Q: The target is the type VI secretion system tube protein Hcp.

Target sequence: MAYDSYMQVSNGIEGESTAKGYEKWIKLYSYSFSSSNPSTVSSGSTGLSSGRTSVSSFSCTMKREKATPQLFGFMTSGQHIDKIIVHLTKNVGAKGAVQKPFEIYTFDNCLVEHVDWSGSGGEDEPFSNVSFAYAKVTVHYEQQDTKGGTVGKPVEASFDQTTVEVA

Starting binder: GPEERAARLRALYERARRALEEFARRYPDNAAQFRFMIRLLDIVYQILRDDPDLREHTDADFNADDGGYVRLTFRFN

The predicted pose of the binder on its target:
């Protein structure tokens, strides 16, 4: 695999990664962005919380590791997570290369919505699906050539759910 | 092969972008979230279009329903 994804979670949650530059991060195997109309979200439960206008969440898969029960504890207690950061990295080979992120997601003001087992992985390595709501997400992209050099100017986009602003 | 994966990525991109644009028009009170997903889709498509090795090791999927739910998934192998 020439590419990897890693997640760092604030508030004392540590993963088991030993990758250089990502020690104690959580390795990810997939991720998803989802978005819902607020009226659709209210159909199956107690209705919308006051002050919330939309539901957008980030979901990912990770292998079971020491971060998994910590995330579960935050889910059940409703504890706030200040920041979650996701890197997508490129392994550029043997010529002095190091892992460098070409895409970064930053999530501010998060709550863990769900932690469970994935039903789609191999039976010999259990996966967990984790999802969280966030107040704001920022994506940063820096294009790289085949040797890891930067090409062109970086691209950023953000979405702040509390102000309904896209930048 | 690589050409087949490139064609699948382009088809997914076009389908997803069209659906998100329609949802932004259909659900104007929530258009901001769909516009962000369009920007995200465009960024990721540019990344995968421009990097054949990454494209070969990434599966993407897009799901939507008529109620305004969307999900964009990326899987690394």
């Amino acid at each position: 695999m020439a590419y990897d994804s890693y997640m760092q979670v604030s508030n004392g949650i540590e993963g088991e990664s030993t990758a250089k530059g990502y020690e104690k991060w959580i390795k990810l195997y997939s991720y998803s962005f989802s978005s819902s109309n607020p009226s659709t979200v209210s159909s199956g439960s107690t209705g919308l919380s006051s002050g919330r206008t939309s539901v957008s969440s980030f979901s990912c898969t990770m292998k079971r590791e020491k971060a998994t029960p910590q995330l579960f504890g935050f889910m059940t207690s409703g504890q706030h997570i200040d920041k979650i950061i996701v890197h997508l990295t490129k392994n550029v080979g043997a010529k002095g290369a190091v892992q460098k992120p070409f895409e970064i997601y930053t999530f501010d003001n998060c709550l863990v919505e769900h932690v469970d087992w994935s039903g789609s992985g191999g039976e010999d390595e259990p996966f967990s699906n984790v999802s969280f709501a966030y107040a704001k997400v920022t994506v940063h992209y820096e294009q790289q050539d085949t040797k890891g050099g930067t090409v062109g100017k970086p691209v950023e986009a953000s979405f702040d759910q509390t102000t309904v602003e896209v930048a | 092969g690589p050409e087949e994966r490139a064609a699948r990525l382009r088809a997914l991109y076009e389908r997803a972008r069209r659906a998100l644009e329609e949802f932004a028009r259909r659900y104007p009170d929530n258009a901001a979230q769909f516009r962000f997903m369009i920007r995200l889709l465009d960024i990721v498509y540019q990344i995968l279009r421009d990097d054949p090795d990454l494209r070969e090791h990434t599966d993407a999927d897009f799901n939507a329903d008529d109620g305004g739910y969307v999900r964009l998934t990326f899987r690394f192998n």

A: Every structure and every effect of a sequence change here is inferred by computation rather than measured.

Q: What do F36Y and I43V, both in the binder's second helix, do?

A: This candidate is predicted to bind much more weakly. F36 nestles among target V137, V139, A157, S158, F159 and V166. Of these, tyrosine keeps only F159, while hydrogen bonding to target S56. V43 leaves target Y141 and V155 for A157, and the binder shifts. A hydroxyl may suit the largely nonpolar patch poorly, but either substitution could be responsible.

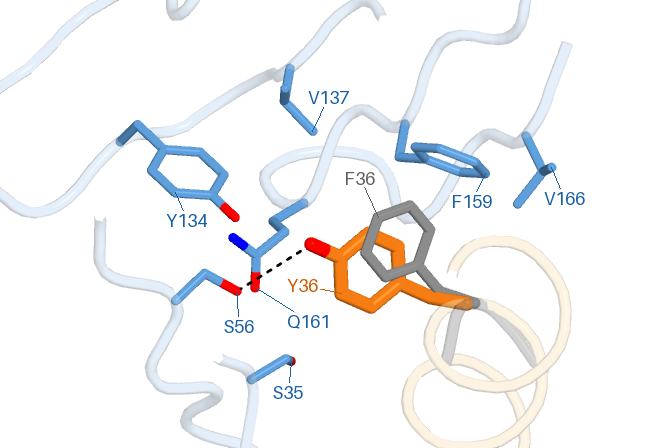
F36Y near target S56, V137 and F159, with the old binder overlaid on the new pose; the old side chain is gray, the new one orange and target residues blue. Throughout, dashed lines are the polar contacts of just the one model drawn; the discussion ignores those that don't recur across predictions.

Q: What about F36L with L40I?

A: The pair is predicted to diminish binding, so the starting design remains the parent. I40 touches target F33 and Y105, just as leucine does. L36, however, retains only target V137 and F159, suggesting that it fills the patch less well than a ring.

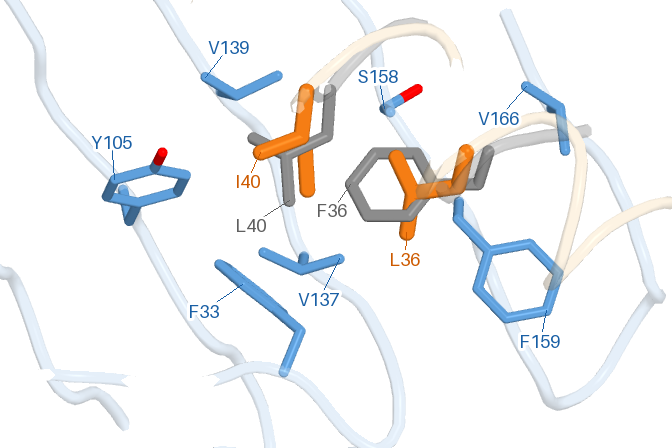
F36L and L40I beside target F33, Y105, V137 and F159.

Q: And Q33D with V44Q, in the same helix?

A: This candidate is predicted to bind much more tightly and becomes the parent. V44 only grazes target E103 and Y105, whereas the longer, polar glutamine hydrogen bonds to both and to target Y31. D33 gives up hydrogen bonds to target S35 and S36, keeps the one to S56 and forms a salt bridge with target R52. Both substitutions plausibly help by pairing with polar groups.

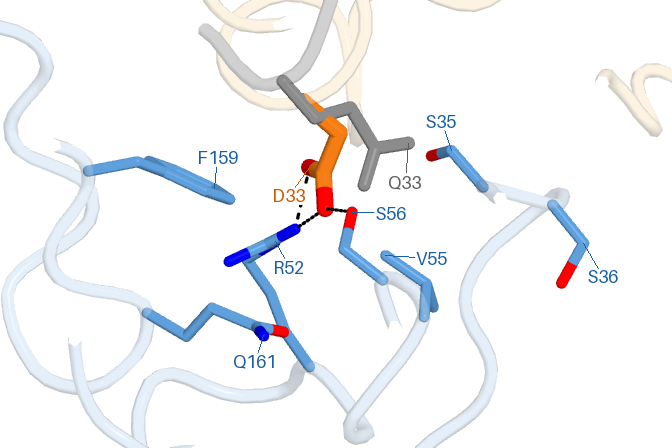
Q33D among target S35, R52, S56 and F159.

Q: From that parent, how do A32P and Q44M fare?

A: They are predicted to diminish binding. Methionine lacks glutamine's amide and loses the hydrogen bonds to target Y31, E103 and Y105. P32 sits closer against target V164 than alanine does, but proline can strain a helix, so it may share the cost.

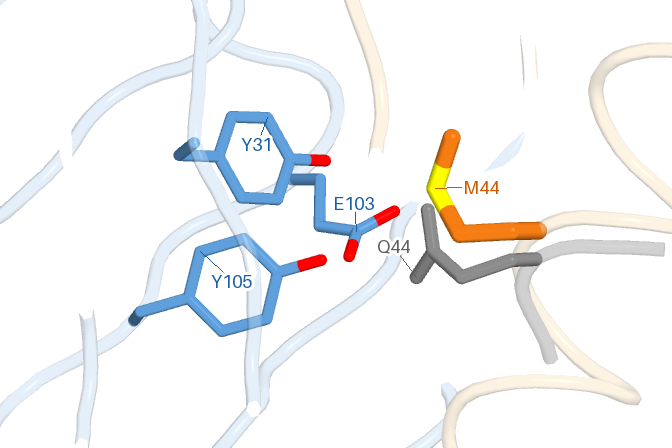
Q44M facing target Y31, E103 and Y105.

Q: What if F36L accompanies F76A, in the binder's second strand?

A: Binding is predicted to diminish sharply. F76 lies against target M1, S5, Y29, S30, Y31 and L88, with a backbone hydrogen bond to Y29. The small alanine trades all that for contact with target Y3. L36 keeps target F159 but otherwise moves toward Y134 and Q161. Removing both rings probably leaves too little surface buried.

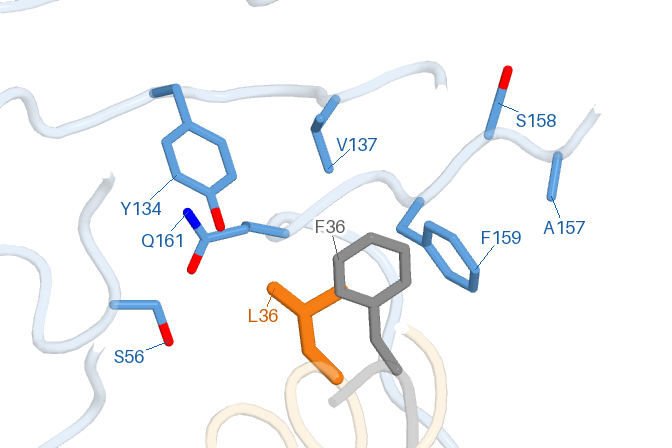
F36L near target Y134, V137, F159 and Q161.

Q: How does G68S with F76I compare with the parent?

A: It is predicted to bind far more weakly. In the parent, G68 skims target S35, S36 and N37, while F76 covers the area around target Y29. The candidate cannot be placed reliably on the target, so its contacts offer no explanation.

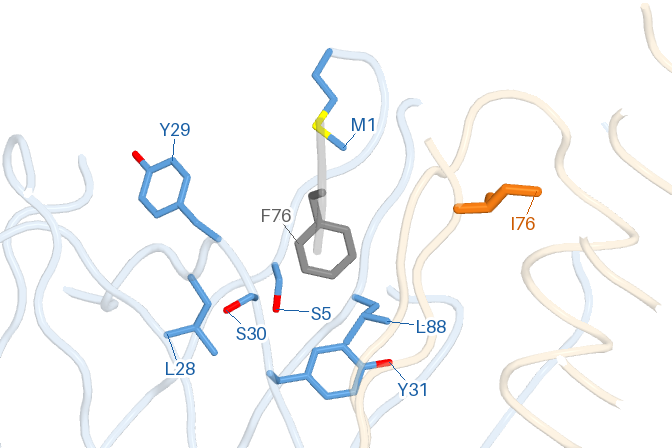
F76I overlaid on the parent's pose, near target S5, Y29, Y31 and L88.

Q: And F76I paired with Q44M?

A: That combination is predicted to diminish binding greatly. I76 touches target Y3 in place of phenylalanine's broad footprint, and its backbone bond to target Y29 is gone. M44 again forfeits glutamine's hydrogen bonds. Being hydrophobic is apparently not enough here, though the two effects are not separated.

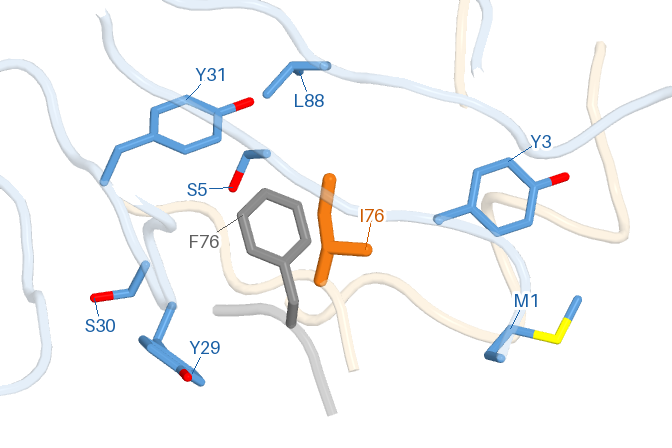
F76I with target Y3, S5, Y29 and Y31.

Q: Back in the second helix, what happens with F34I and M37Q?

A: The candidate is predicted to bind much more weakly. M37 rests on target F33, S34 and S35; Q37 instead contacts target S35 and V55 and makes hydrogen bonds with S35 and S36. Position 34 goes from brushing target S35 to lying against N37. The binder shifts and D33 loses its bond to target S56, so the new bonds may come at the expense of overall fit.

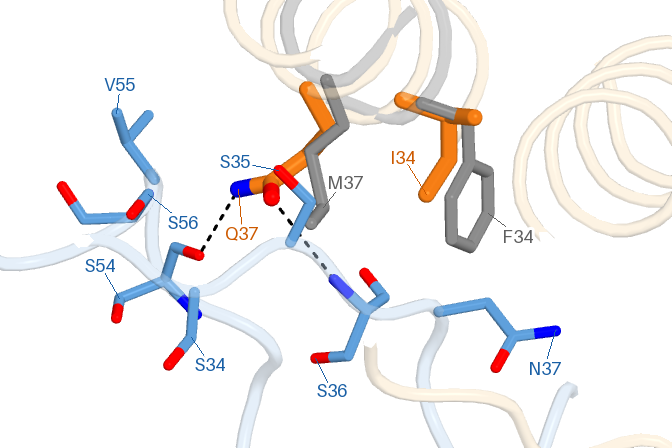
M37Q and F34I near target S35, S36, N37 and V55, with the old binder overlaid on the new pose.

Q: What comes of Q46W with L54H?

A: Together they are predicted to diminish binding severely. The parent's Q46 hardly reaches target Y141, while L54, in the third helix, leans on target Y3 and F102. No dependable bound arrangement emerges for the candidate, leaving the cause open.

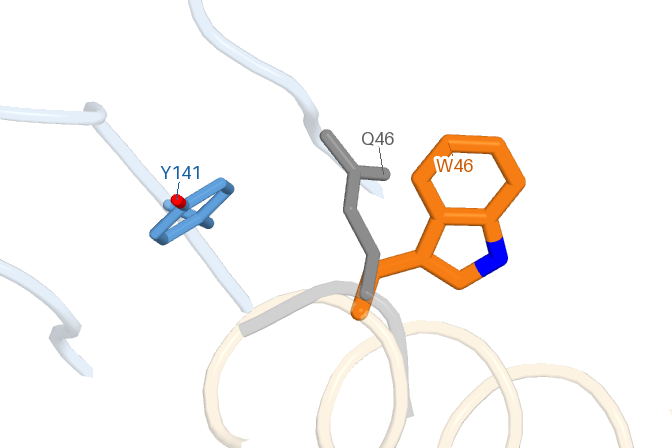
Q46W overlaid on the parent's pose, beside target Y141.

Q: How about A32L and F76Y?

A: This pair is predicted to bind far more weakly. L32 firms up alanine's faint contact with target V164. Y76 keeps only target S5 and Y31, losing the backbone bond to Y29, and binder T73 loses its hydrogen bond to target S32. The added hydroxyl may disturb how the strand seats, although L32 could contribute.

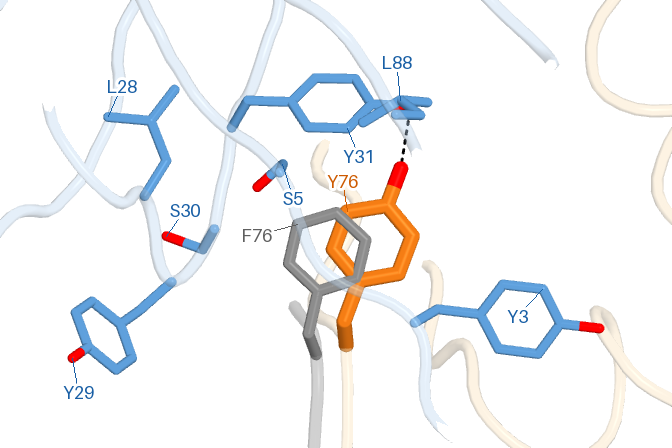
F76Y among target S5, Y29, Y31 and L88.

Q: What do D29E and Q44V give?

A: They are predicted to diminish binding markedly. Loop position 29 stays peripheral, grazing target N37 instead of R52. Restoring valine removes the hydrogen bonds to target Y31, E103 and Y105, which seems the likelier cause.

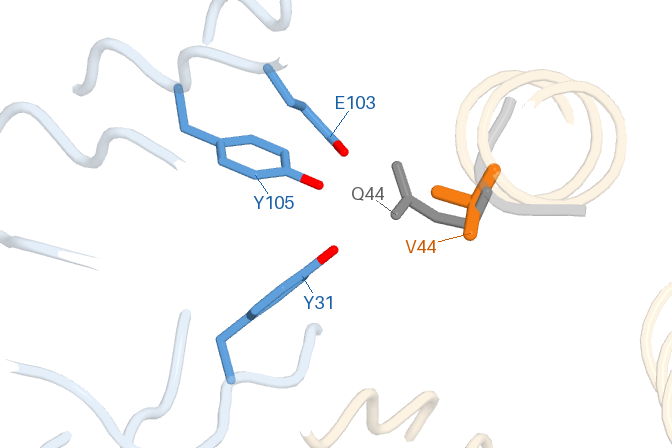
Q44V opposite target Y31, E103 and Y105.

Q: And D29W with L54K?

A: The candidate is predicted to bind much more weakly. W29 gains packing and a hydrogen bond with target N37, and K54 retains leucine's contacts with target Y3 and F102, adding a backbone hydrogen bond to Y3. Those gains do not explain the result. Losses elsewhere may matter, as binder N30, D33 and M37 come away from target P38, V55 and S35, respectively.

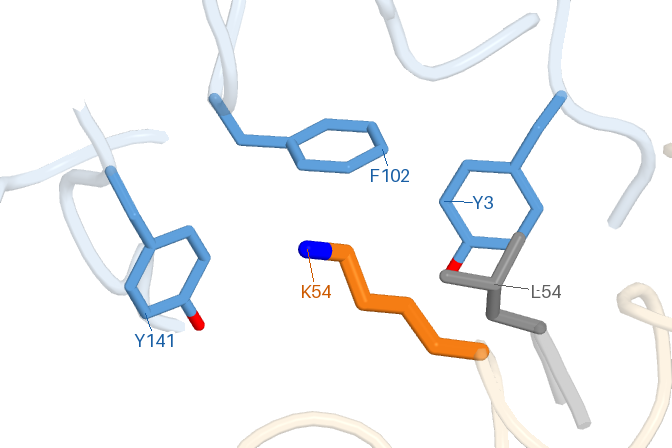
L54K beside target Y3, F102 and Y141.

Q: What is the effect of F36L with N77R?

A: Binding is predicted to diminish steeply. L36 holds target V137 and F159 but loses A157, S158 and V166. The terminal N77 only brushes target M1, and arginine finds no lasting partner. Binder D33 also loses its salt bridge to target R52. Every candidate with L36 falls behind its parent, which suggests a need for the ring, though F36L never appears alone.

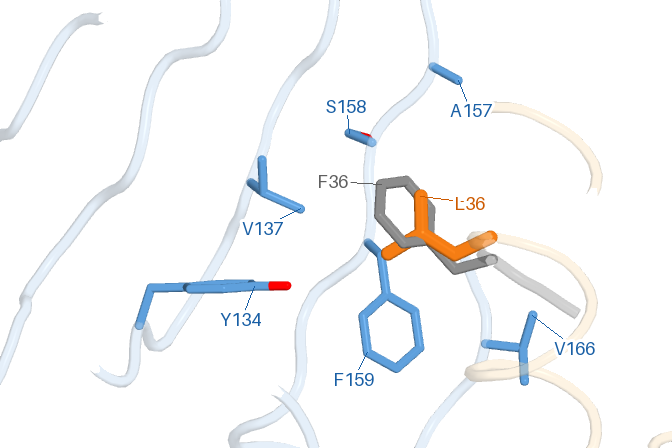
F36L with target V137, A157, F159 and V166.

Q: How do R39K and V70A turn out?

A: They are predicted to boost binding, and both pass into the parent. R39 touches target A157 and hydrogen bonds to the backbone of A167; lysine instead lies along target A157, V166 and A167, where its flexible hydrocarbon stem may fit better. A70 sheds valine's packing against target S35 but keeps the backbone bond to it. Neither substitution can be credited alone.

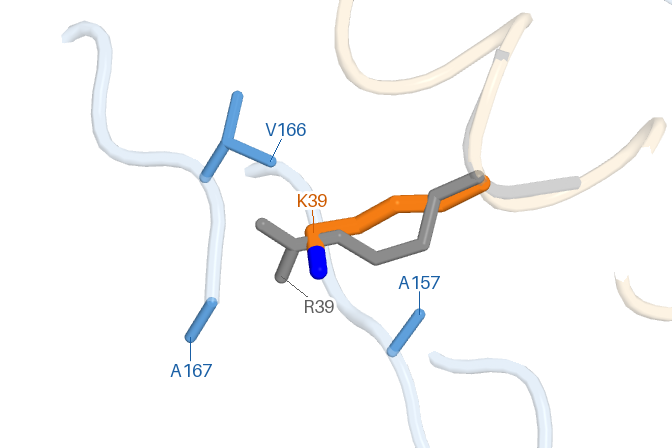
R39K alongside target A157, V166 and A167.

Q: What about D33Q with Q44I?

A: This candidate is predicted to bind far more weakly. Q33 exchanges aspartate's hydrogen bond to target S56 for one to the backbone of target S36. I44 scarcely reaches target E103 and Y105 and, like valine and methionine, cannot replace the amide's hydrogen bonds, which probably accounts for part of the loss.

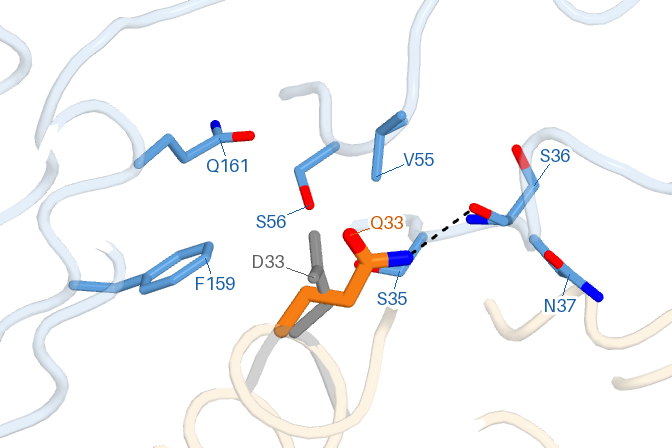
D33Q near target S35, S36, S56 and F159.

Q: Which design comes out best overall?

A: The one carrying Q33D, R39K, V44Q and V70A, which is predicted to bind much more tightly than the start and has a confidently modelled interface.

Final binder: GPEERAARLRALYERARRALEEFARRYPDNAADFRFMIKLLDIQYQILRDDPDLREHTDADFNADDGGYARLTFRFN

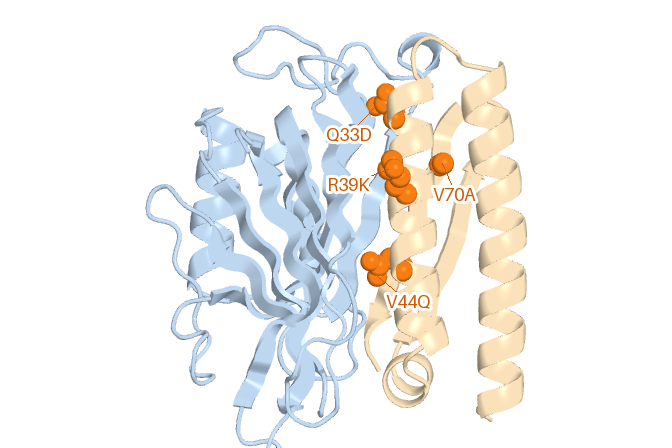
The final complex, with the target pale blue, the binder pale orange and the side chains changed by Q33D, R39K, V44Q and V70A as orange spheres.

Q: So what does this target want from a binder?

A: The predictions favor a strand that extends the target's sheet, with a helix covering the side chains beside it. Binder G68, A70, L72, F74 and F76 pair through their backbones with target N37, S35, F33, Y31 and Y29, respectively. Phenylalanine is preferred at binder 76, against target S5, Y29 and Y31, and at binder 36, against target V137, A157, F159 and V166. Binder L40, I43, I47 and L54 supply further nonpolar packing.

Among polar groups, the predictions favor glutamine at binder 44, bonding to target Y31, E103 and Y105, together with aspartate at binder 33, bonding to target S56. Binder D51 links to target Y3 and K90, and binder K39 and A70 are favored as a pair.

Because substitutions come in pairs, advice on single positions is an inference. Still, the predictions consistently disfavor candidates with aliphatic residues or tyrosine at binder 36 or 76, or a nonpolar side chain at binder 44.